Q: The target is the DASH complex subunit Hsk3 like-domain-containing protein from Agaricomycetes incertae sedis.

Target sequence: MQAQPTNATQAKDRHYMQLSHSLGRLSNAIGRTAGLCELLKVDLDSMRTLAASHAAQFMTVATELNPDPEPDEAEE

Starting minibinder: SLEKLEKFIERLEEDNEELIEIQEEFQRLEEEGEENLRRYLSGEISPEEYLEKILEFIREIAQISIDLRELVKEILENTEKDIKEIAED

This is the structural model for those sequences.
């Protein structure tokens, strides 16, 4: 089966237009990925801070429930 | 070729959807932490319940951080592979 000779030039032009559209899609997708990575980096930094804060709260609450086992803790 | 470029684009779009899901989970965890603190301060949950919520929250942070690291590694490996395939065409 031979190529369609009259369509060969139009097939090349259509390929270039499809390539141009695909490169635009690629640029957009990469830009979205870069933006999401920046947001996630900020979110990770925030989560490190939140984890430290919750660990401090954990120790505070745990101490109130089970005070330092000094002898004076039983004095109430 | 154009087919390899289109497959690369589709994979990037899928990766972006997974990144969005992780971002949404970060937001959900932040809201959960704020709600648990509020409930503790109002007396809605006991100190013991709040301690359990804190431990669960920290574990979820660790898990989502691991999931994000693995996703980023996968994205980078697949992107490098896809770019090499496109360049060879």
């Amino acid at each position: 089966m031979q190529a369609q000779p009259t369509n060969a030039t139009q097939a090349k032009d259509r390929h270039y237009m499809q390539l141009s559209h695909s490169l635009g899609r690629l640029s957009n997708a990469i830009g979205r990925t870069a933006g999401l990575c920046e947001l996630l980096k900020v979110d990770l930094d925030s989560m490190r801070t939140l984890a430290a804060s919750h660990a401090a709260q954990f120790m505070t609450v745990a101490t109130e429930l089970n005070p330092d086992p000094e002898p004076d803790e039983a004095e109430e | 070729s154009l087919e390899k470029l289109e497959k690369f684009i589709e994979r990037l779009e899928e990766d972006n959807e997974e990144l969005i899901e992780i971002q949404e989970e970060f937001q959900r965890l932040e809201e959960e932490g704020e709600e648990n603190l509020r409930r503790y301060l109002s007396g809605e949950i006991s100190p013991e319940e709040y301690l359990e919520k804190i431990l669960e929250f920290i574990r979820e942070i660790a898990q989502i951080s691991i999931d994000l690291r693995e996703l980023v590694k996968e994205i980078l490996e697949n992107t490098e592979k896809d770019i090499k395939e496109i360049a060879e065409d």

A: All the structures and binding outcomes here are computed predictions, not measurements.

Q: The first round puts aspartate in place of Tyr50, on the binder's second helix, where the ring rests on target Gln57 and Val61. Is that an improvement or a regression?

A: Neither; predicted binding is on par. Asp50 loses Val61 but hydrogen-bonds to Gln57, perhaps an even trade. The starting design remains the template, the best so far and the base for the next substitution.

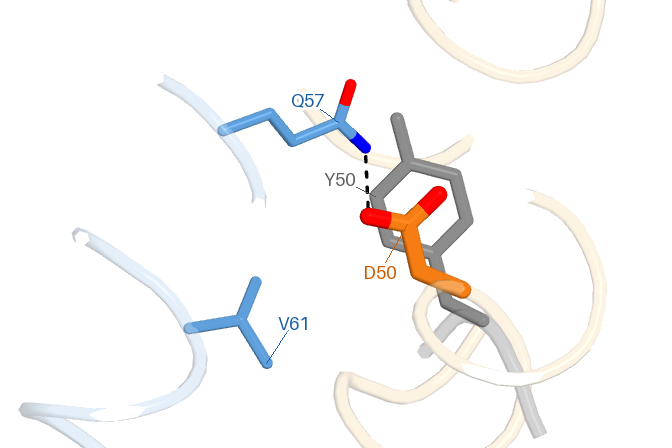
Aspartate (orange) in place of binder Tyr50 (gray), with target Gln57 and Val61 (blue). These views use one predicted model apiece and draw its polar contacts as dashes; only those that persist from model to model count as bonds in the text.

Q: What is the expected outcome of valine in place of Ile58, a second-helix residue that only grazes target Ala55?

A: Binding is predicted to be unchanged, so the template stays. Valine makes no lasting target contact, but there seems to be little to lose.

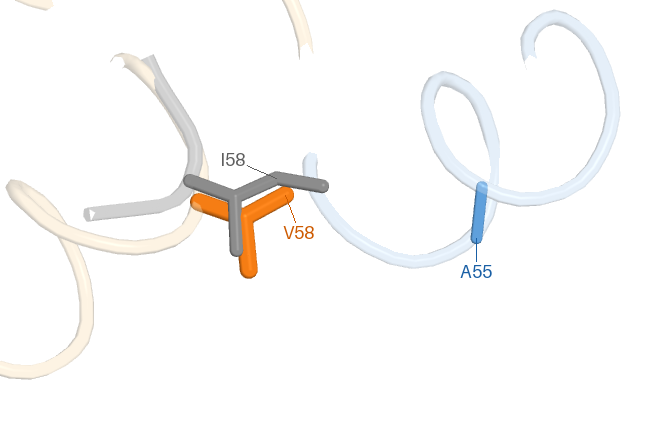
Valine in place of binder Ile58, with target Ala55.

Q: Is valine in place of Leu29, a first-helix residue with no stable hold on the target, an improvement?

A: No, it's predicted to be on par and is not kept. Valine doesn't engage the target either, which probably explains the tie.

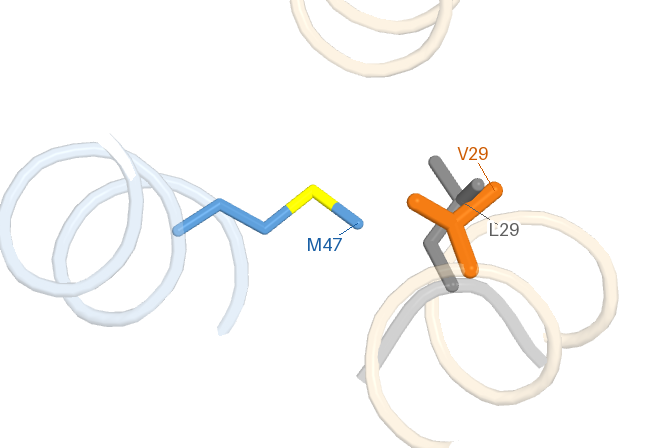
Valine in place of binder Leu29, with target Met47.

Q: With valine in place of Ile20, which leans from the first helix onto target Leu36, does the binder hold on more tightly?

A: Seemingly yes, by prediction, and this becomes the template. Val20 still meets Leu36, while binder Gln23 gains target Leu40 and binder Glu30 gains target Met47. A smaller side chain may let the helices settle together, though the Gln23 contact also appears in the earlier ties.

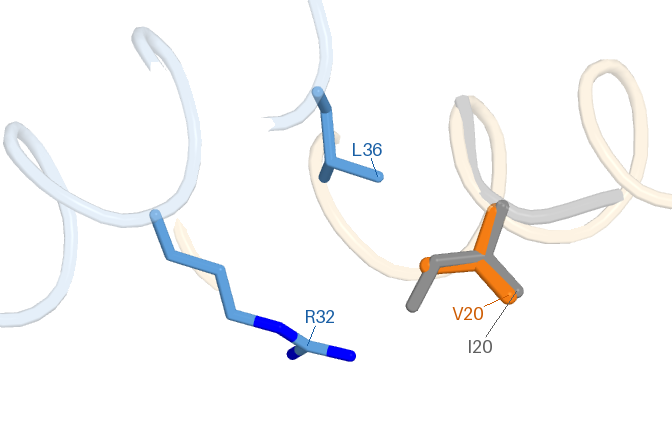
Valine in place of binder Ile20, with target Arg32 and Leu36.

Q: Next come leucine in place of Glu13, phenylalanine in place of Leu37 and glutamine in place of Tyr50. On the first helix, Glu13 forms a salt bridge with target Arg25 and Leu37 has no consistent partner; Tyr50 lies on target Gln57 and Val61. Improvement or regression?

A: A predicted regression, so none is kept. Leu13 touches target Ala29 and Phe37 reaches Gln57, but the salt bridge is gone and Gln50 only skims the tyrosine's partners. Losing the charge pair is a plausible cause, though the three effects can't be separated.

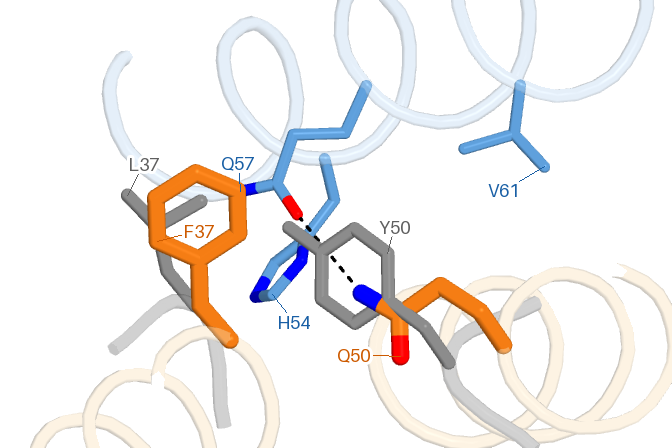
Glutamine in place of binder Tyr50 and phenylalanine in place of Leu37, with target His54, Gln57 and Val61.

Q: What is expected from glutamine in place of Leu2 with phenylalanine in place of Ile58? Leu2, at the start of the first helix, contacts target His15, Gln18 and Leu19, and Ile58 now touches target Ala51.

A: Binding is predicted to improve, and both enter the template. Gln2 keeps Gln18 and hydrogen-bonds to target Ser22, while Phe58 spreads across target Ala51, His54 and Ala55. The small alanines may leave room for a ring, but either substitution could be responsible.

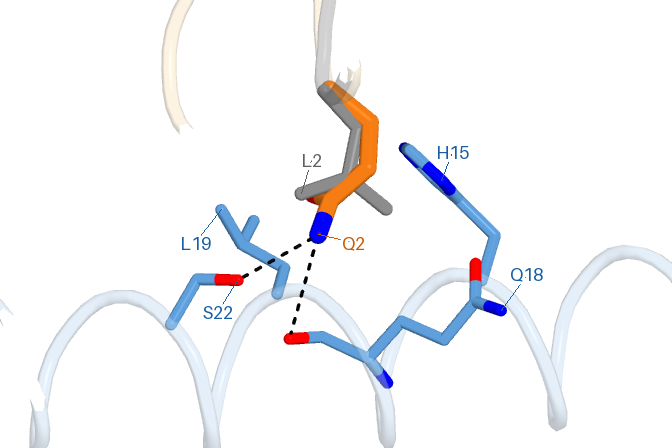
Glutamine in place of binder Leu2, with target His15, Gln18, Leu19 and Ser22.

Q: Is glutamine in place of Ile9 with methionine in place of Phe57 an improvement? Ile9, on the first helix, sits against target Ser22, Arg25 and Leu26; Phe57, on the second, covers target Leu50, Ala51 and His54.

A: No, it's predicted to be a large step backward, and the template stands. The binder can't be placed reliably, so its new contacts are unknown. A polar amide at one site and a flexible chain replacing a ring at another may weaken two hydrophobic patches at once.

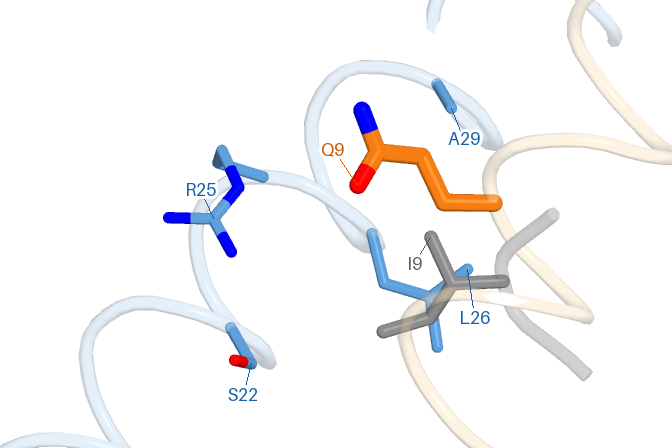
Glutamine in place of binder Ile9, with target Ser22, Arg25, Leu26 and Ala29.

Q: Does threonine in place of Ile9, alone at that same Ser22, Arg25 and Leu26 patch of the target, tighten the hold?

A: Seemingly not; the modelled grip stays similar, and Ile9 remains. Thr9 loses Ser22 but keeps the other two, and binder Glu6 hydrogen-bonds to Ser22. Threonine branches like isoleucine, which may preserve enough packing.

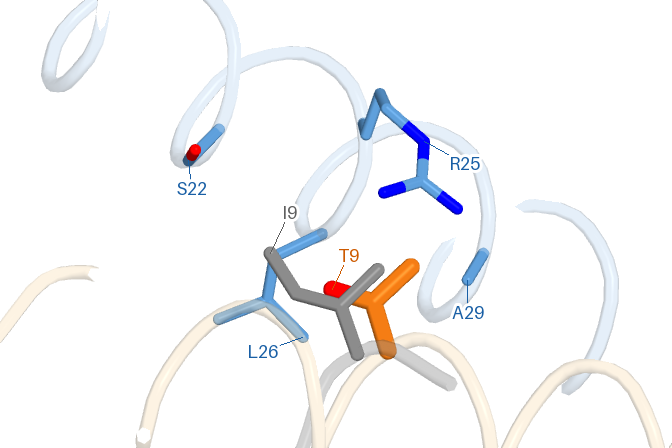
Threonine in place of binder Ile9, with target Ser22, Arg25, Leu26 and Ala29.

Q: Now the first helix takes threonine in place of Leu5 and isoleucine in place of Asn16. Leu5 touches target Ser22. Asn16 lies against target Arg32, Thr33 and Leu36, hydrogen-bonding to Thr33 and the backbone of target Ala29. Improvement or regression?

A: A large predicted regression, and both are dropped. No trustworthy bound arrangement emerges. Isoleucine's side chain cannot make asparagine's hydrogen bonds, which may align the helices, although Thr5 could share the blame.

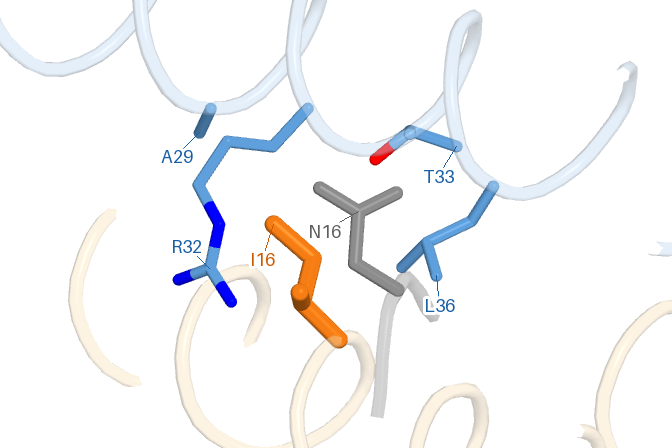
Isoleucine in place of binder Asn16, with target Ala29, Arg32, Thr33 and Leu36.

Q: What is the expected outcome of phenylalanine in place of both Leu37 and Leu51, plus proline in place of Leu55? Leu37 brushes target Gln57. On the second helix, Leu51 meets target Phe58, Val61 and Ala62, and Leu55 meets that same phenylalanine.

A: Binding is expected to diminish, so the template is unchanged. Phe37 rests on target His54 and Gln57, and Phe51 keeps the leucine's partners, but Pro55 loses contact. Proline tends to disrupt helices, making it a likely but unproven culprit.

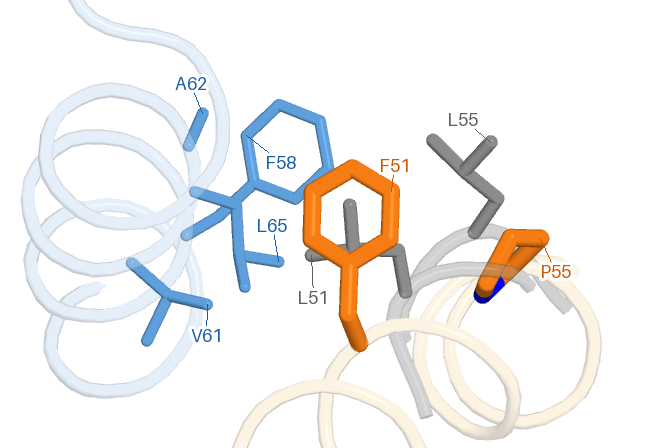
Phenylalanine in place of binder Leu51 and proline in place of Leu55, with target Phe58, Val61, Ala62 and Leu65.

Q: Is isoleucine in place of Leu19, which nestles from the first helix against target Leu36 and Leu40, an improvement?

A: No, it's a predicted step backward, and Leu19 stays. Ile19 touches the same leucines, though binder Phe26 slips off Leu40. The contacts explain little; branching nearer the backbone may fit this spot less well.

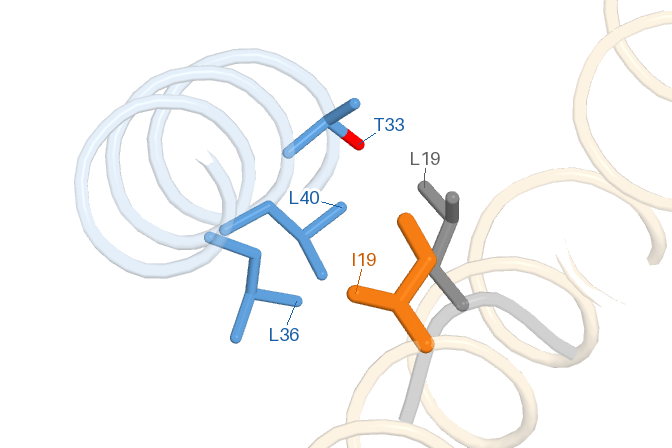
Isoleucine in place of binder Leu19, with target Thr33, Leu36 and Leu40.

Q: Does the binder hold more tightly with alanine in place of Leu51, the residue against target Phe58, Val61 and Ala62?

A: Seemingly not; its computed grip loosens, so the leucine is retained. Ala51 only just reaches the target, and binder Pro47 and Ile54 lose target Leu65 and Gln57, respectively. A methyl group is probably too small to cover this patch in the present template.

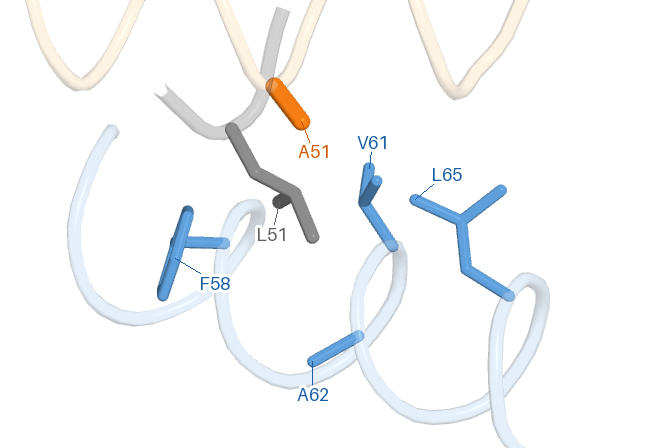
Alanine in place of binder Leu51, with target Phe58, Val61, Ala62 and Leu65.

Q: Is histidine in place of Gln23, which lies midway along the first helix on target Leu39 and Leu40, an improvement or a regression?

A: A predicted improvement, and the new template. His23 keeps Leu39 and hydrogen-bonds to target Asp43. Binder Ile22 takes up Leu40, and binder Leu29 reaches target Met47. A ring that can both pack and donate a hydrogen bond seems suited to this border between leucines and an acid.

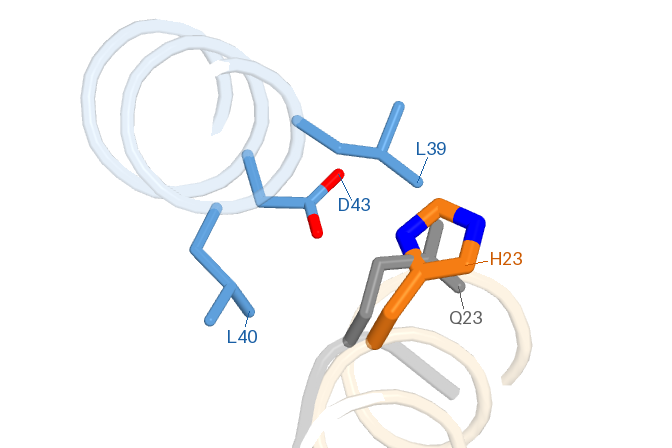
Histidine in place of binder Gln23, with target Leu39, Leu40 and Asp43.

Q: On this template, what is expected from threonine in place of Ile9, which still contacts target Ser22, Arg25 and Leu26?

A: Predicted binding is about the same, and it is not adopted. Thr9 again gives up Ser22, while binder Glu6 bonds to that serine and binder Leu5 gains target Leu23, possibly compensating.

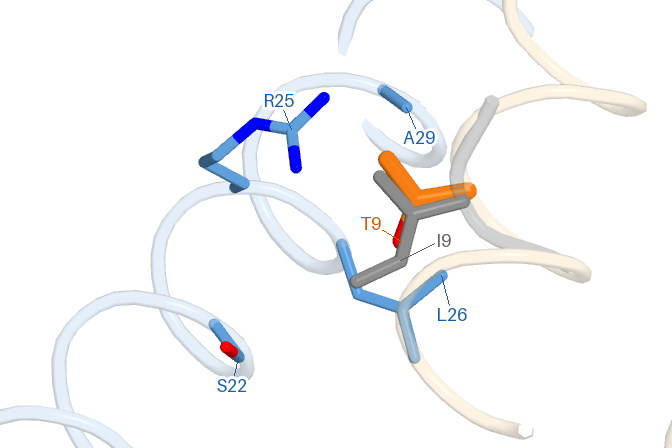
Threonine in place of binder Ile9, with target Ser22, Arg25, Leu26 and Ala29.

Q: Take isoleucine in place of both Gln2 and Leu37, with methionine in place of Tyr50. Gln2 hydrogen-bonds to the target's Ser22 and Gln18 backbone, Leu37 grazes target Gln57, and Tyr50 bonds to Gln57 and touches target Val61. Is that an improvement?

A: Yes, a predicted improvement, and all three join the template. Ile2 covers target His15, Gln18 and Leu19, Ile37 meets target Ser53 and His54, and Met50 lies along Gln57 and Val61. Binder Asn36 gains a hydrogen bond to His54, while binder Leu51 retains only target Phe58. Added packing at both ends of the interface may help, but no single substitution can be credited.

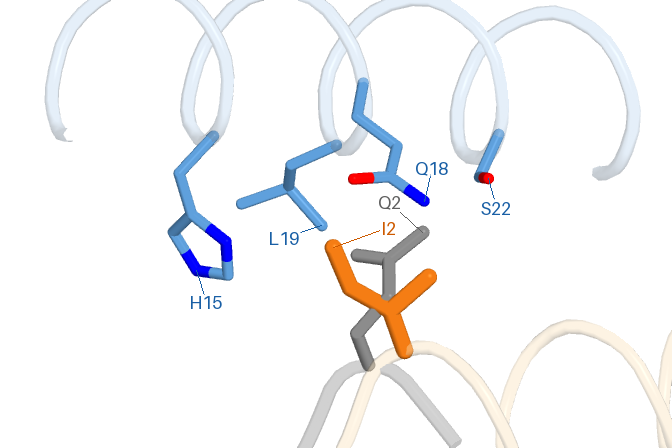
Isoleucine in place of binder Gln2, with target His15, Gln18, Leu19 and Ser22.

Q: Does the hold tighten with glutamate in place of Val20, arginine in place of Glu30 and alanine in place of Leu51? Val20 touches target Leu36, Glu30 on the first helix rests on target Leu50 near the like charge of target Asp43, and Leu51 touches target Phe58.

A: Seemingly not; the predicted grip stays similar, so the template is kept. Glu20 holds Leu36 and adds a salt bridge to target Arg32, Arg30 holds Leu50 without the repulsion, and Ala51 makes only glancing contact. Better charge matching may offset lost packing, or Leu51 may matter less now that it touches less.

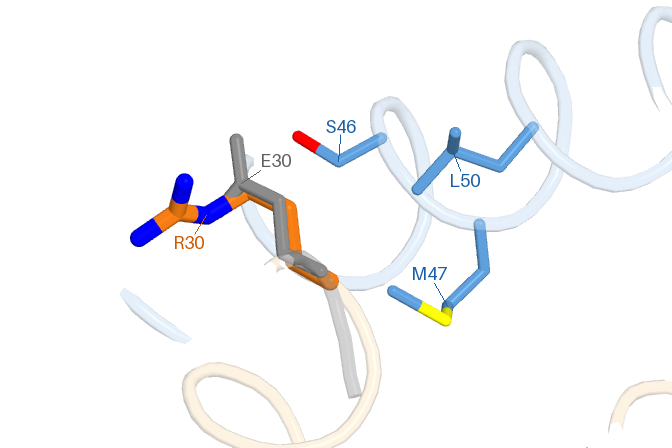
Arginine in place of binder Glu30, with target Ser46, Met47 and Leu50.

Q: Which design is best overall?

A: The template carrying Ile2, Val20, His23, Ile37, Met50 and Phe58. It is predicted to bind far better than the starting design, with a confidently modelled interface.

Its sequence: SIEKLEKFIERLEEDNEELVEIHEEFQRLEEEGEENIRRYLSGEISPEEMLEKILEFFREIAQISIDLRELVKEILENTEKDIKEIAED

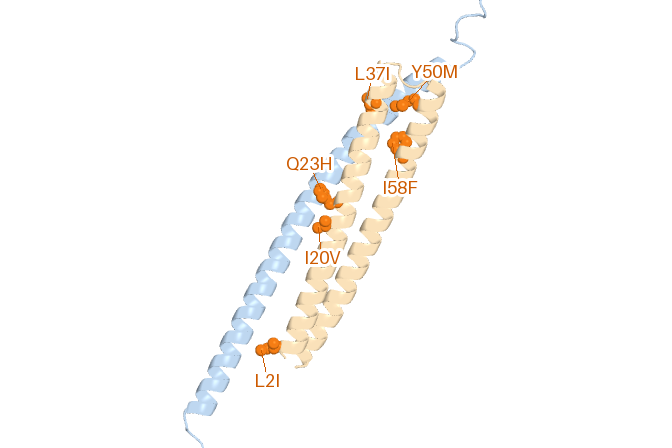
The whole final complex, with the target pale blue, the binder pale orange and the side chains that differ from the start as orange spheres.

Q: What does this target want from a binder?

A: The predictions favor a long hydrophobic stripe along the target's helix. Binder Phe8, Ile9 and Leu12 cover the region of target Leu26 and Ile30, with threonine tolerated at 9. Target Leu36 favors leucine at binder position 19 and valine at 20, each over isoleucine. Binder Phe26 covers target Leu40 through Met47, and binder Ile54, Phe57 and Phe58 cover target Leu50 through Phe58. Binder Phe58, Ile2, Ile37 and Met50 are supported only as parts of combinations, and position 50 also tolerates aspartate.

They also favor matched polar partners along that stripe: binder Glu13 and Glu17 for target Arg25 and Arg32, binder Asn16 for target Ala29 and Thr33, and binder His23, a gain on its own, for target Asp43.

They disfavor shrinking binder Leu51 where it is well packed. On the less direct evidence of combined substitutions, they also disfavor proline within the second helix, hydrophobic replacements for Glu13 or Asn16, and giving up Ile9 and Phe57 together.